# Round-by-Round Mutation of a Nanobody Against a DUF1579 Domain-Containing Protein

The target is a DUF1579 domain-containing protein from Pseudoroseomonas, and the binder is a nanobody. Residues are numbered sequentially along each chain.

Target sequence (possibly one domain of the protein): MKTDIRDEHRWLHRLIGAWRFEGGCETEGEPSGRFEGRETVRGLGEAWIIGEGEGHSPEGQPHRSLMTLGYDPARGRFVGNFVSSMMTHQWVYEGGLSGETLVLDTMGPSFTGEDGLVAYQDIITFEADGVRRLTSRMRQNSGWKQVVEAVYRREG

Starting nanobody, the first template: QVQLQESGGGLVQPGGSLRLSCAASGSTISNFDMGWYRQAPGKQREQVATINQAGSTIYADSVKGRFTISRDNAKNTVYLQMNSLKPEDTAVYYCNAAFFIGGFRIALSWGQGTQVTVSS

In silico complex, binder last:
């Protein structure tokens, strides 16, 4: 059976490679210094990509993560998930693409004390050759609050 | 905002025991990584024990086998059971709460601290 590969799948292929990232929290807490790590993104066939992340917490604790992204032509949506060794919550993605920006909608726990899950967006934007940005924001009653900003630079 | 209040510190003889409590308010701790840190006079604050939201724990080598961190999410409280106390355990003990997305810490709160003194 032949996989129907679309331009959306080919857009995801731009993420394939080795990346160094750094970023910060822009919400609460004491300054924690720079967050940094590495991500290796590989294809799983042509329809999916798999991103493996690694780094250390500000306290020096190692962490690992796994991201899966694809595009479902029948639904017209990007799909995937994200899991981390530091959390038990699976982030389940659905999203859309506009130009150089992929917006991934998801639901997750809140740090502001709300019960249950709240809405988040993980936003991936290609900026310059070999550079992309991740912005993560959490939905609050009156709007979106940015919680993460990170820059990924291609290695090699 | 989560707010943290430590209690249970005090003066104890070497070999004794104390149980520290960290009560949280303003937010549930069920989604947070929780930890105990300590700072002795003239020293930098150091990690003592942490417990993530799944219950997995990490201890500093100096306290392994003597200290136990635990959490009771229903009571919104974290504990540090300290046994076989030594004079070198003398410090102000701080509780903290951290929230992570991926590898990014996006929130961090500290308590005011509770003094533990181990002395004859």
């Amino acid at each position: 059976m032949k996989t129907d590969i679309r331009d959306e799948h080919r857009w995801l292929h731009r993420l394939i490679g080795a990346w160094r990232f750094e970023g910060g929290c822009e919400t609460e807490g004491e300054p924690s210094g720079r967050f940094e790590g590495r991500e290796t993104v590989r294809g799983l066939g042509e329809a999916w990509i798999i991103g493996e992340g690694e780094g250390h917490s500000p306290e020096g604790q190692p962490h690992r993560s796994l991201m899966t992204l694809g595009y479902d032509p029948a639904r017209g949506r990007f799909v995937g998930n994200f899991v981390s060794s530091m959390m038990t919550h699976q982030w389940v993605y659905e999203g859309g693409l506009s130009g150089e920006t992929l917006v991934l909608d998801t639901m997750g726990p809140s740090f502001t004390g709300e019960d249950g899950l709240v809405a988040y967006q993980d936003i991936i934007t290609f900026e310059a050759d070999g550079v992309r940005r991740l912005t993560s924001r959490m939905r609050q009653n009156s709007g979106w609050k940015q919680v993460v900003e990170a820059v990924y630079r291609r290695e090699g | 905002q989560v707010q943290l209040q430590e209690s249970g510190g005090g003066l104890v003889q070497p070999g004794g025991s104390l149980r520290l409590s960290c009560a949280a308010s303003g937010s549930t701790i069920s989604n947070f990584d929780m930890g105990w840190y300590r700072q002795a006079p003239g020293k930098q604050r150091e990690q003592v024990a942490t417990i993530n939201q799944a219950g997995s724990t990490i201890y500093a080598d100096s306290v392994k086998g003597r200290f136990t961190i635990s959490r009771d999410n229903a009571k919104n409280t974290v504990y540090l059971q300290m046994n076989s106390l030594k004079p070198e355990d003398t410090a102000v003990y701080y509780c903290n709460a951290a929230f992570f997305i991926g590898g990014f810490r996006i929130a961090l709160s500290w308590g005011q601290g509770t003094q533990v003194t181990v002395s004859s």

Every structure and binding effect described here was computed, not measured in a laboratory.

## Round 1: F104→L and R105→K

Both mutations sat in CDR3, and together they were predicted to be strongly deleterious, so the template stayed as it was. In the template, F104 filled a greasy pocket formed by the target's F21, G23, F35, V148 and A150, while R105 lay against S32 and P58 and formed a salt bridge with the target's E59. The model found no reliable placement for the double mutant, so its new contacts cannot be read. Leucine is smaller than phenylalanine and lacks its ring, which may have left the pocket underfilled.

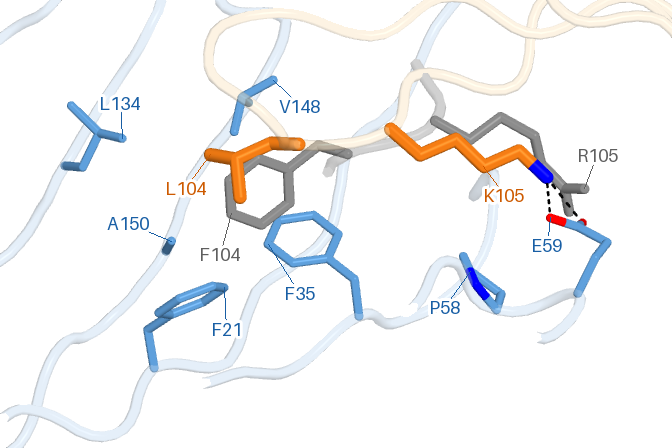
F104→L and R105→K near target residues F21, F35, E59, V148 and A150, with the old side chains in gray, the new ones in orange and the target in blue. Each close-up shows one of several predicted models, with close polar atoms joined by dashes; some don't hold up in repeat predictions, and the text doesn't count them.

## Round 2: I58→Y and F100→W

This pair, one mutation in CDR2 and one in CDR3, was superior by the score, and both became part of the template. I58 had touched only the target's Q61; Y58 lay along G60, Q61 and P62 and hydrogen-bonded to the backbone of G60. F100 had rested on S57, P58 and M86, whereas W100 reached F35, H63, M86 and M87. The salt bridge between the binder's R105 and the target's E59 was lost. The larger aromatic surfaces probably helped, though the two contributions cannot be separated.

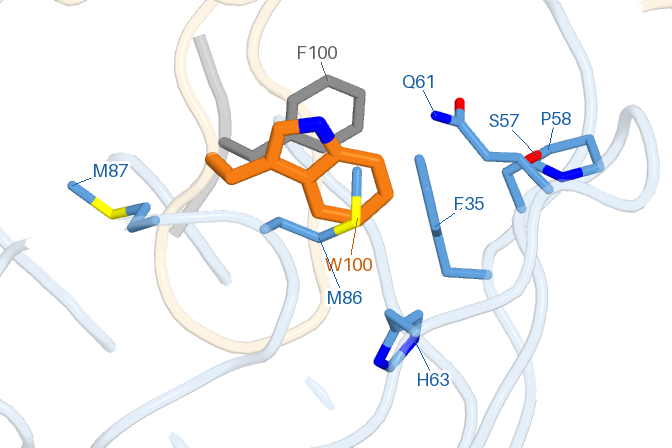
F100→W beside target residues F35, S57, P58, H63, M86 and M87.

## Round 3: D33→L, I101→T and F104→W

With these three mutations, one in CDR1 and two in CDR3, predicted binding was greatly reduced, and none was kept. D33 had no steady partner on the target. I101 packed against the target's F111, V147 and V148, and F104 still occupied its pocket. No trustworthy pose emerged for the triple mutant, so the replacements' contacts are unknown. One plausible factor is that threonine is more polar than isoleucine and so less suited to a greasy surface.

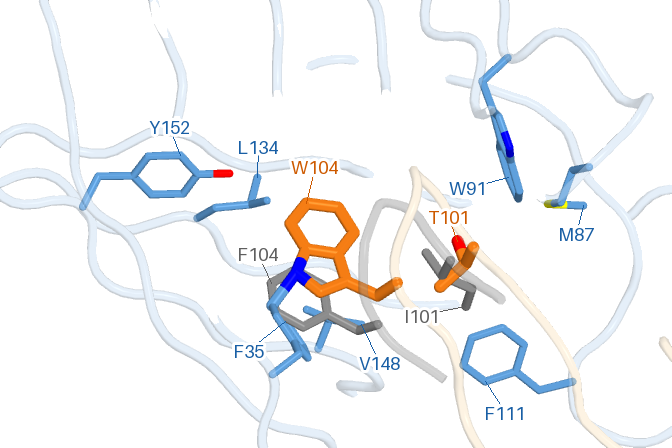
I101→T and F104→W near target residues F35, W91, F111, L134 and V148.

## Round 4: F32→L, Q53→A and I101→L

Introduced together in CDR1, CDR2 and CDR3, these mutations were predicted to strengthen binding by a large margin, and all three entered the template. L32 gave up the contact F32 had made with the target's F111. Q53 had hydrogen-bonded to T88; A53 instead paired backbone to backbone with M86 and rested on M87. L101 kept V147 and V148 and added W91, Y120 and S136. That broader nonpolar contact may explain part of the gain, but no variant isolated it.

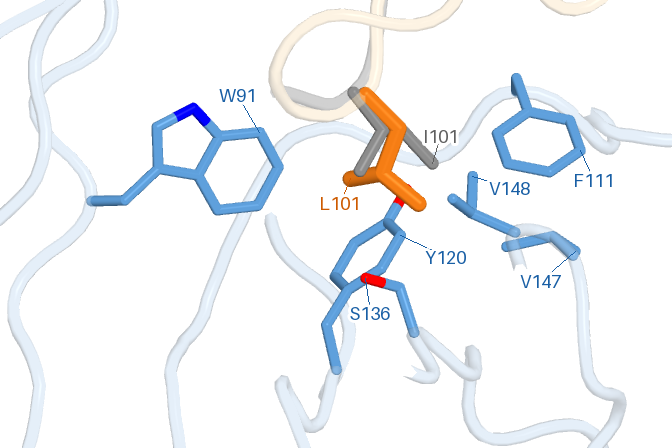
I101→L among target residues W91, F111, Y120, S136, V147 and V148.

## Round 5: T50→V, S56→T and R105→Y

The modelled interaction became much weaker with this set of two CDR2 mutations and one in CDR3, and the template was unchanged. T50 had both packed on and hydrogen-bonded to the target's Q61; V50 kept only the packing. T56 lost the faint contact S56 had made with S85. Y105 moved from F35 to S57 and P58. Elsewhere, A53 lost its contacts with the target's M86 and M87. Valine's side chain cannot hydrogen-bond, which may have contributed to the drop.

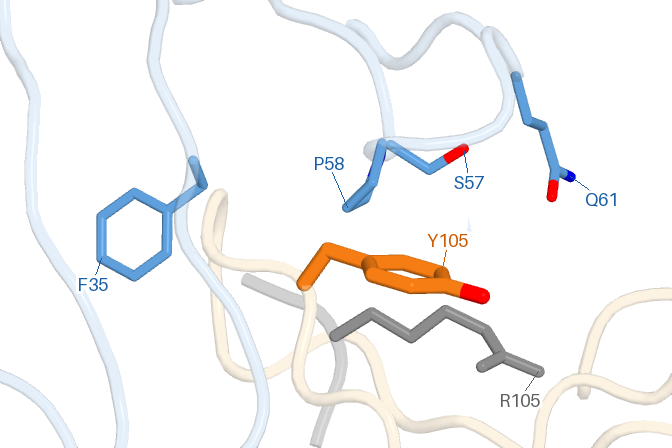
R105→Y near target residues F35, S57, P58 and Q61.

## Round 6: Y58→E, R105→Y and I106→L

This combination was inferior by the score, and the template carried on without it. Y58 had hydrogen-bonded to the backbone of the target's E59 and G60 and packed along E59 through P62, but E58 only grazed Q61. Y105 again settled on S57 and P58 instead of F35. L106 kept C25 and F111, exchanged V147 for V148 and lost T27. The whole pose shifted, which blurs the comparison. A charged side chain without a ring was probably a poor substitute for tyrosine here.

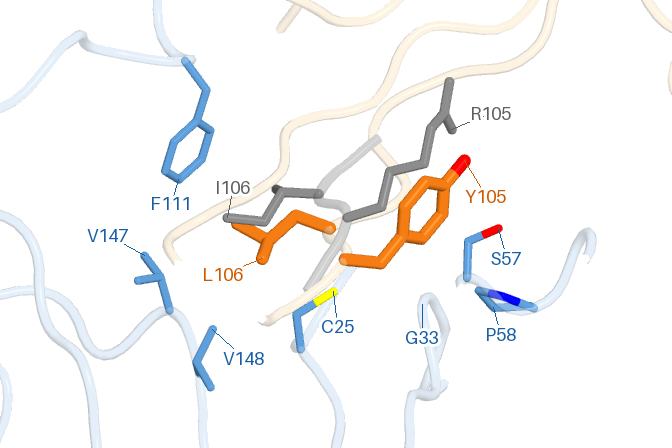
I106→L and R105→Y near target residues C25, S57, P58, F111, V147 and V148.

## Round 7: N52→D, A54→S and G103→S

These mutations, two in CDR2 and one in CDR3, were predicted to weaken binding sharply, and none was adopted. N52 had hydrogen-bonded to the backbone of the target's S85 and packed on M86; D52 scarcely met either. A54 had rested on M87, while S54 only brushed T88. S103 did gain contact with F21 and a backbone hydrogen bond to H63, yet the set still lost. Aspartate's negative charge may have been unwelcome beside the nonpolar M86.

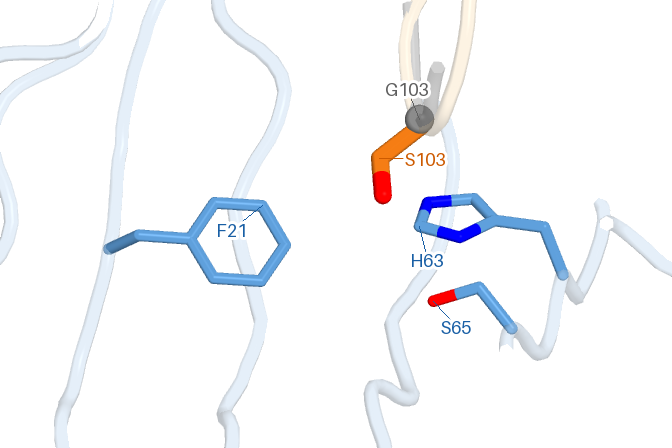
G103→S near target residues F21, H63 and S65.

## Round 8: Y58→L and G103→L

Predicted binding was essentially unchanged by this pair in CDR2 and CDR3, and the template was retained. L58 still packed on the target's E59 and Q61 but lost the hydrogen bonds Y58 had made to the backbone of E59 and G60. L103 packed on the target's F21, G53, H63 and S65, where G103 had made only slight contact. W100 meanwhile lost F35 and Q61. New greasy contact at 103 may have offset losses elsewhere, although the pair does not show this directly.

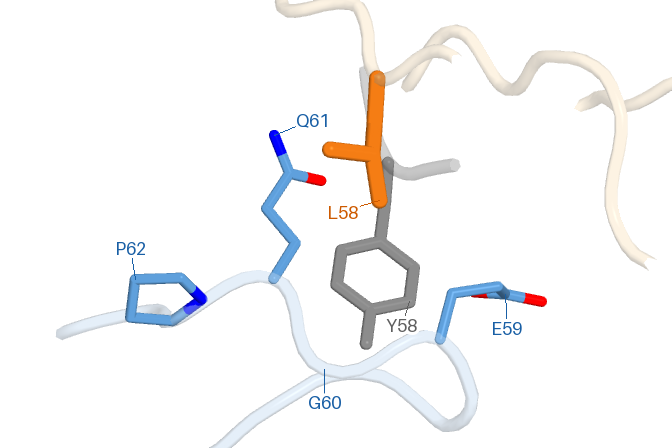
Y58→L beside target residues E59, G60, Q61 and P62.

## Round 9: N52→L and F104→W

Tested together, the two mutations were predicted to be strongly deleterious, and the template held. L52 still packed on the target's M86 but lost the hydrogen bond to the backbone of S85. W104 stayed on F21, F35, V148 and A150 and added L134, giving up G23. The pose shifted, and the binder's T50 and A53 lost hydrogen bonds to Q61 and M86. Tryptophan is bulkier than phenylalanine, so it may have been too large for the pocket despite its good-looking contacts.

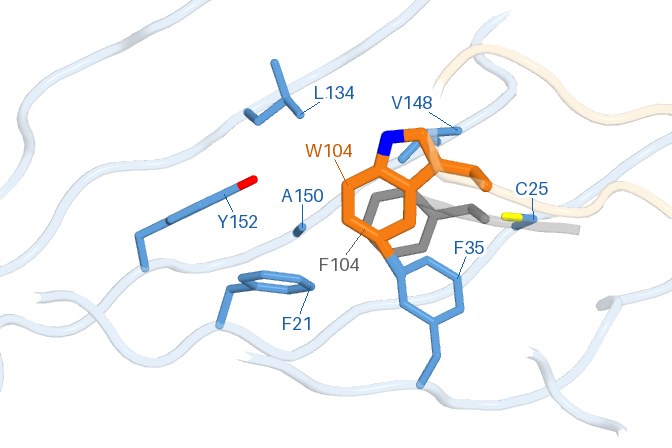
F104→W among target residues F21, F35, L134, V148 and A150.

## Round 10: N52→L, Y58→R and A107→G

The triple mutant was far inferior by the score, leaving the template in place. L52 again kept M86 and lost the hydrogen bond to S85. R58 made only glancing contact with the target's G60, Q61 and P62, in place of tyrosine's packing and hydrogen bonds. G107 preserved the backbone hydrogen bond to T27 but no longer packed on E30. Leucine's inability to replace asparagine's hydrogen bond is one likely contributor among several.

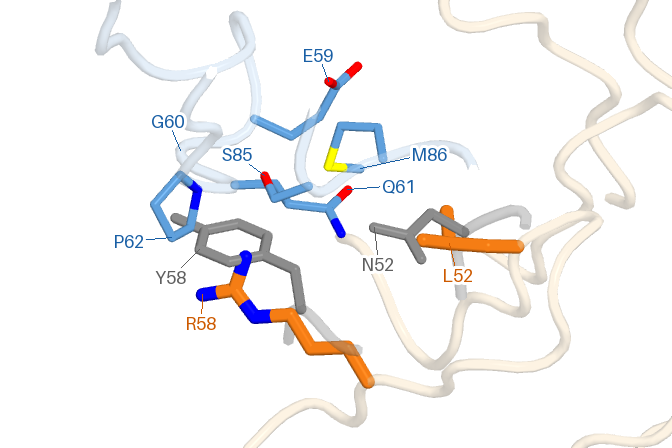
N52→L and Y58→R near target residues E59, G60, Q61, P62, S85 and M86.

## Round 11: A53→V, Y58→E and R105→E

For this set of two CDR2 mutations and one in CDR3, predicted binding was greatly reduced, and the template did not change. V53 lost the contacts A53 had made with M86 and M87 and only brushed the target's T88. E58 barely reached Q61. E105 left F35 for S57, which placed its negative charge close to the target's E59. Repulsion between these like charges is a reasonable partial explanation.

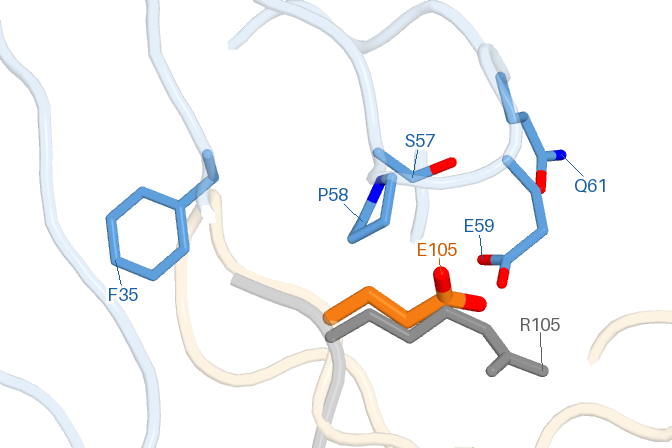
R105→E near target residues F35, S57, P58, E59 and Q61.

## Round 12: W100→L and G103→Q

This CDR3 pair weakened the modelled interaction considerably, and neither mutation was kept. W100 had spanned the target's F35, Q61, H63 and M86; L100 touched only M86 and M87. Q103 gained a backbone hydrogen bond to H63, side-chain hydrogen bonds to S65 and Y152, and packing on F82. The pose shifted, and the binder's T50 lost its hydrogen bond to Q61. Leucine's smaller, non-aromatic side chain probably could not cover the surface that tryptophan had.

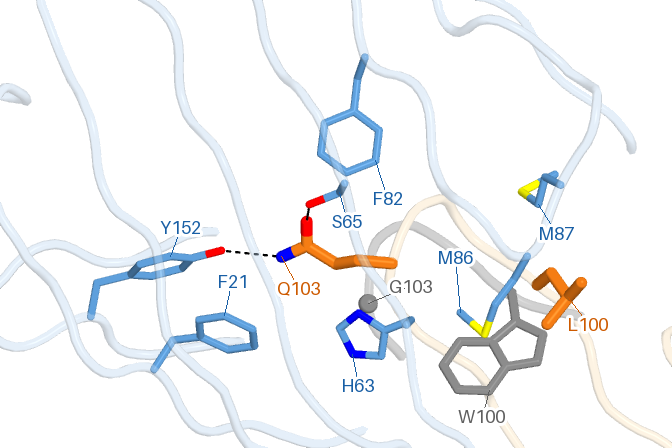
W100→L and G103→Q near target residues H63, S65, F82, M86, M87 and Y152.

## Round 13: S56→Y, W100→F and R105→H

Combined, these mutations were predicted to be highly deleterious, and the template was kept. F100 restored the starting residue at that position. In the template, S56 only brushed the target's S85, W100 covered F35, Q61, H63 and M86, and R105 packed on F35. The model offered no dependable pose for the triple mutant, so its contacts cannot explain the loss. Phenylalanine's smaller aromatic surface is one possible factor.

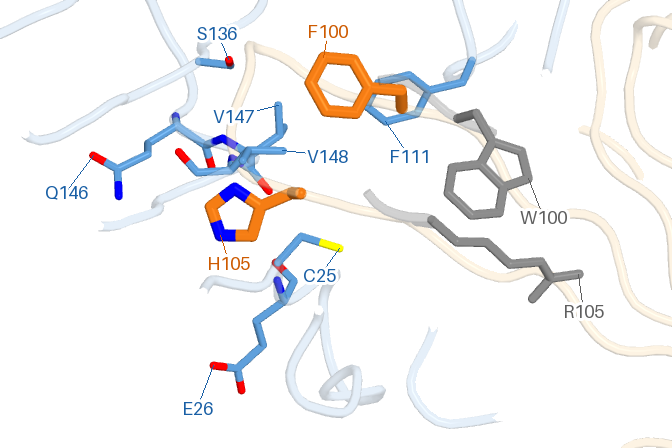
W100→F and R105→H, with the variant laid onto the earlier design's pose, near target residues C25, F111, V147 and V148.

## Round 14: S56→V, G102→K and R105→Q

With this trio, one mutation in CDR2 and two in CDR3, predicted binding was reduced, and the template stood. V56 had no steady partner on the target. G102 had offered a backbone hydrogen bond to H63; K102 lost it but packed on F82, W91 and D122 and formed a salt bridge with D122. Q105 scarcely touched C25 and P58. The pose shifted, and A53 lost its contacts with M86 and M87. Those losses may have outweighed the new charge pairing.

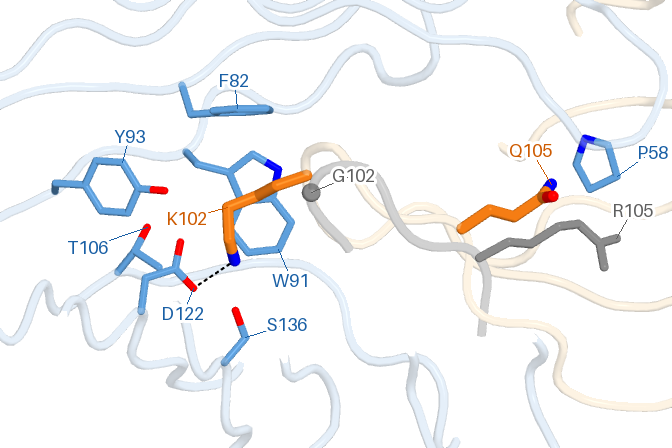
G102→K and R105→Q near target residues P58, F82, W91 and D122.

## Round 15: A53→Q, Y58→N and R105→W

The three mutations were predicted to weaken binding markedly, and none was carried forward. Q53, the starting residue at that position, barely touched the target's M87 and lacked the backbone pairing with M86. N58 only grazed Q61. W105 packed on S57, P58 and E59 instead of F35, while W100 lost its own contact with F35. Asparagine has no aromatic ring to replace tyrosine's broad packing, which may account for some of the loss.

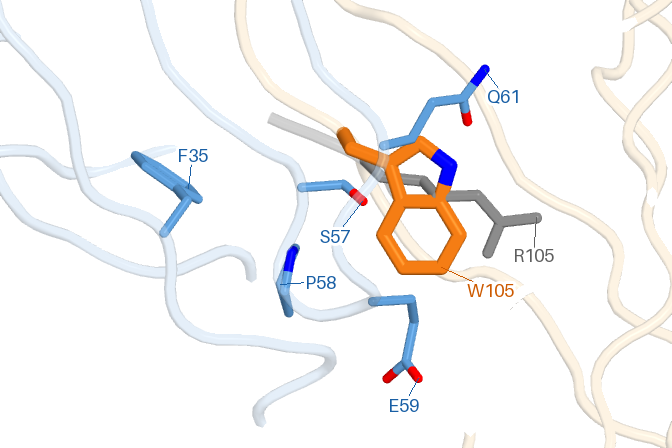
R105→W near target residues F35, S57, P58, E59 and Q61.

## Round 16: Y58→T and W100→V

This pair was far inferior by the score, and the template remained. Y58 had covered the target's E59 through P62 with packing and hydrogen bonds, and W100 had packed on F35, Q61, H63 and M86. No reliable pose was produced for the double mutant, so the new contacts are unknown. Both replacements are much smaller and lack a ring, a likely handicap where two broad aromatic side chains had been.

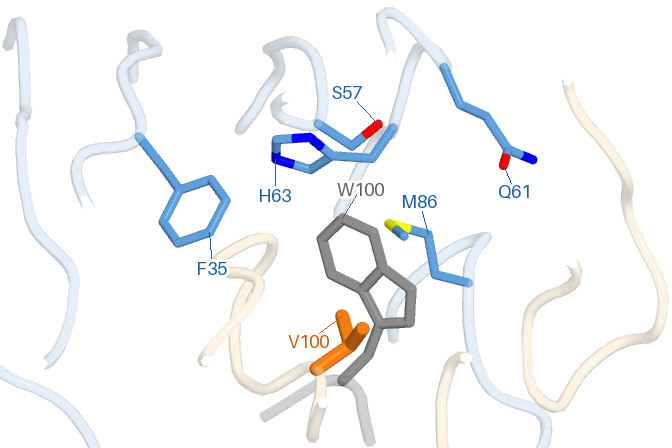
W100→V near target residues F35, Q61, H63 and M86.

## Round 17: A53→V, I106→T and A107→L

Together, the mutations made the modelled interaction much weaker, and the template was left alone. V53 kept M87 but lost the backbone pairing with M86. T106 gained a hydrogen bond to the target's T27 but retained packing only on C25, losing F111 and V147. L107 packed on S32 in place of the contacts A107 had made with T27 and E30. R105 regained its salt bridge with E59, without rescuing the set. Threonine's polarity may have suited this nonpolar patch poorly.

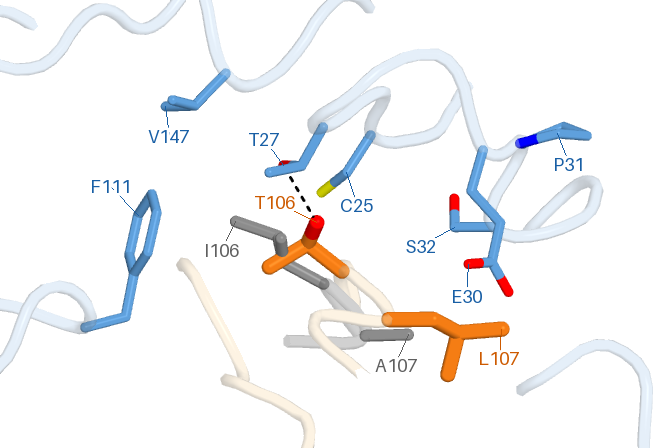
I106→T and A107→L near target residues C25, T27, E30, S32, F111 and V147.

## Round 18: S56→N, G102→R and A107→P

This set, one mutation in CDR2 and two in CDR3, was predicted to be beneficial, and all three joined the template. N56 hydrogen-bonded to the backbone of the target's S85, which S56 had only brushed. R102 packed on F82, D122 and L134, hydrogen-bonded to Y93 and formed a salt bridge with D122. P107 barely touched T27, giving up the contacts of A107. Opposite charges at R102 and D122 probably helped, but K102 had made that salt bridge in a losing set, so pairing alone does not settle the matter.

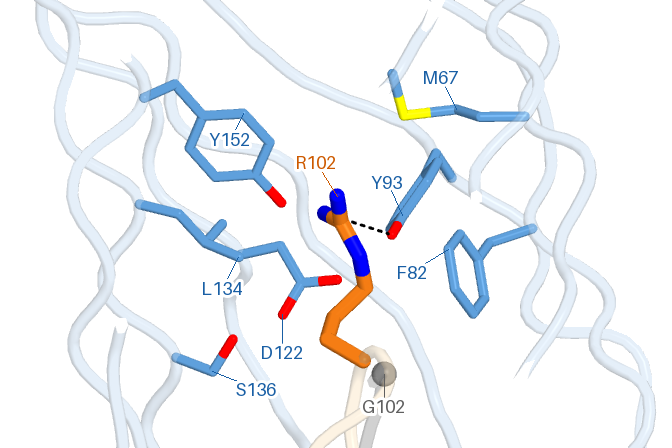
G102→R near target residues F82, Y93, D122 and L134.

## The best design

The template after this round was the best design overall, predicted to bind far better than the start. It carried F32→L, Q53→A, S56→N, I58→Y, F100→W, I101→L, G102→R and A107→P.

Final nanobody: QVQLQESGGGLVQPGGSLRLSCAASGSTISNLDMGWYRQAPGKQREQVATINAAGNTYYADSVKGRFTISRDNAKNTVYLQMNSLKPEDTAVYYCNAAFWLRGFRIPLSWGQGTQVTVSS

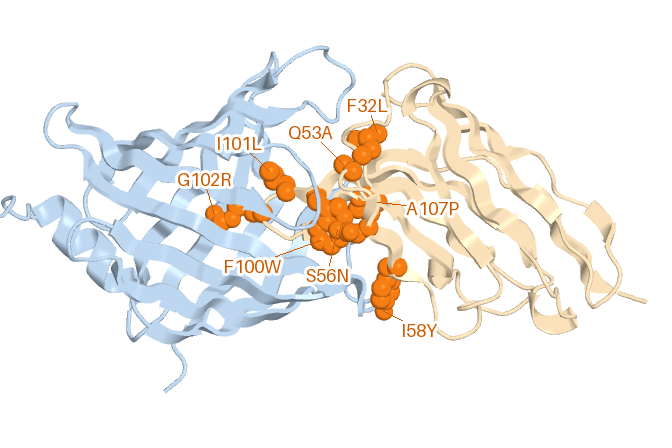
The whole final complex, with the target in pale blue, the binder in pale orange and the side chains that differ from the start as orange spheres.

## What this target wants from a binder

The predictions favor a CDR3 that presents mostly nonpolar side chains of well-matched size. Phenylalanine at 104 suits the pocket around F21, F35, V148 and A150; sets with leucine or tryptophan there lost. Tryptophan at 100 is favored over leucine, phenylalanine or valine, and leucine at 101 meets W91, Y120 and V147. Isoleucine at 106 is best left alone. Arginine at 102 can pair with D122, though lysine's failure in another set leaves its own value uncertain.

In CDR2, tyrosine at 58 fits the strip from E59 to P62. Charged or small polar replacements appeared only in losing sets, while leucine, paired with a change at 103, came out even. Asparagine at 52 and 56 can hydrogen-bond to the backbone of S85, and small alanines at 53 and 54 sit well by M87. Threonine at 50 is worth keeping for Q61.

The predictions also advise against replacing R105: every set that did so lost, most clearly suspect being glutamate near E59. Nearly all these mutations were tested in combination, so each preference is a lead for single-mutation tests, not a settled rule. New contacts alone were no guarantee of a better prediction.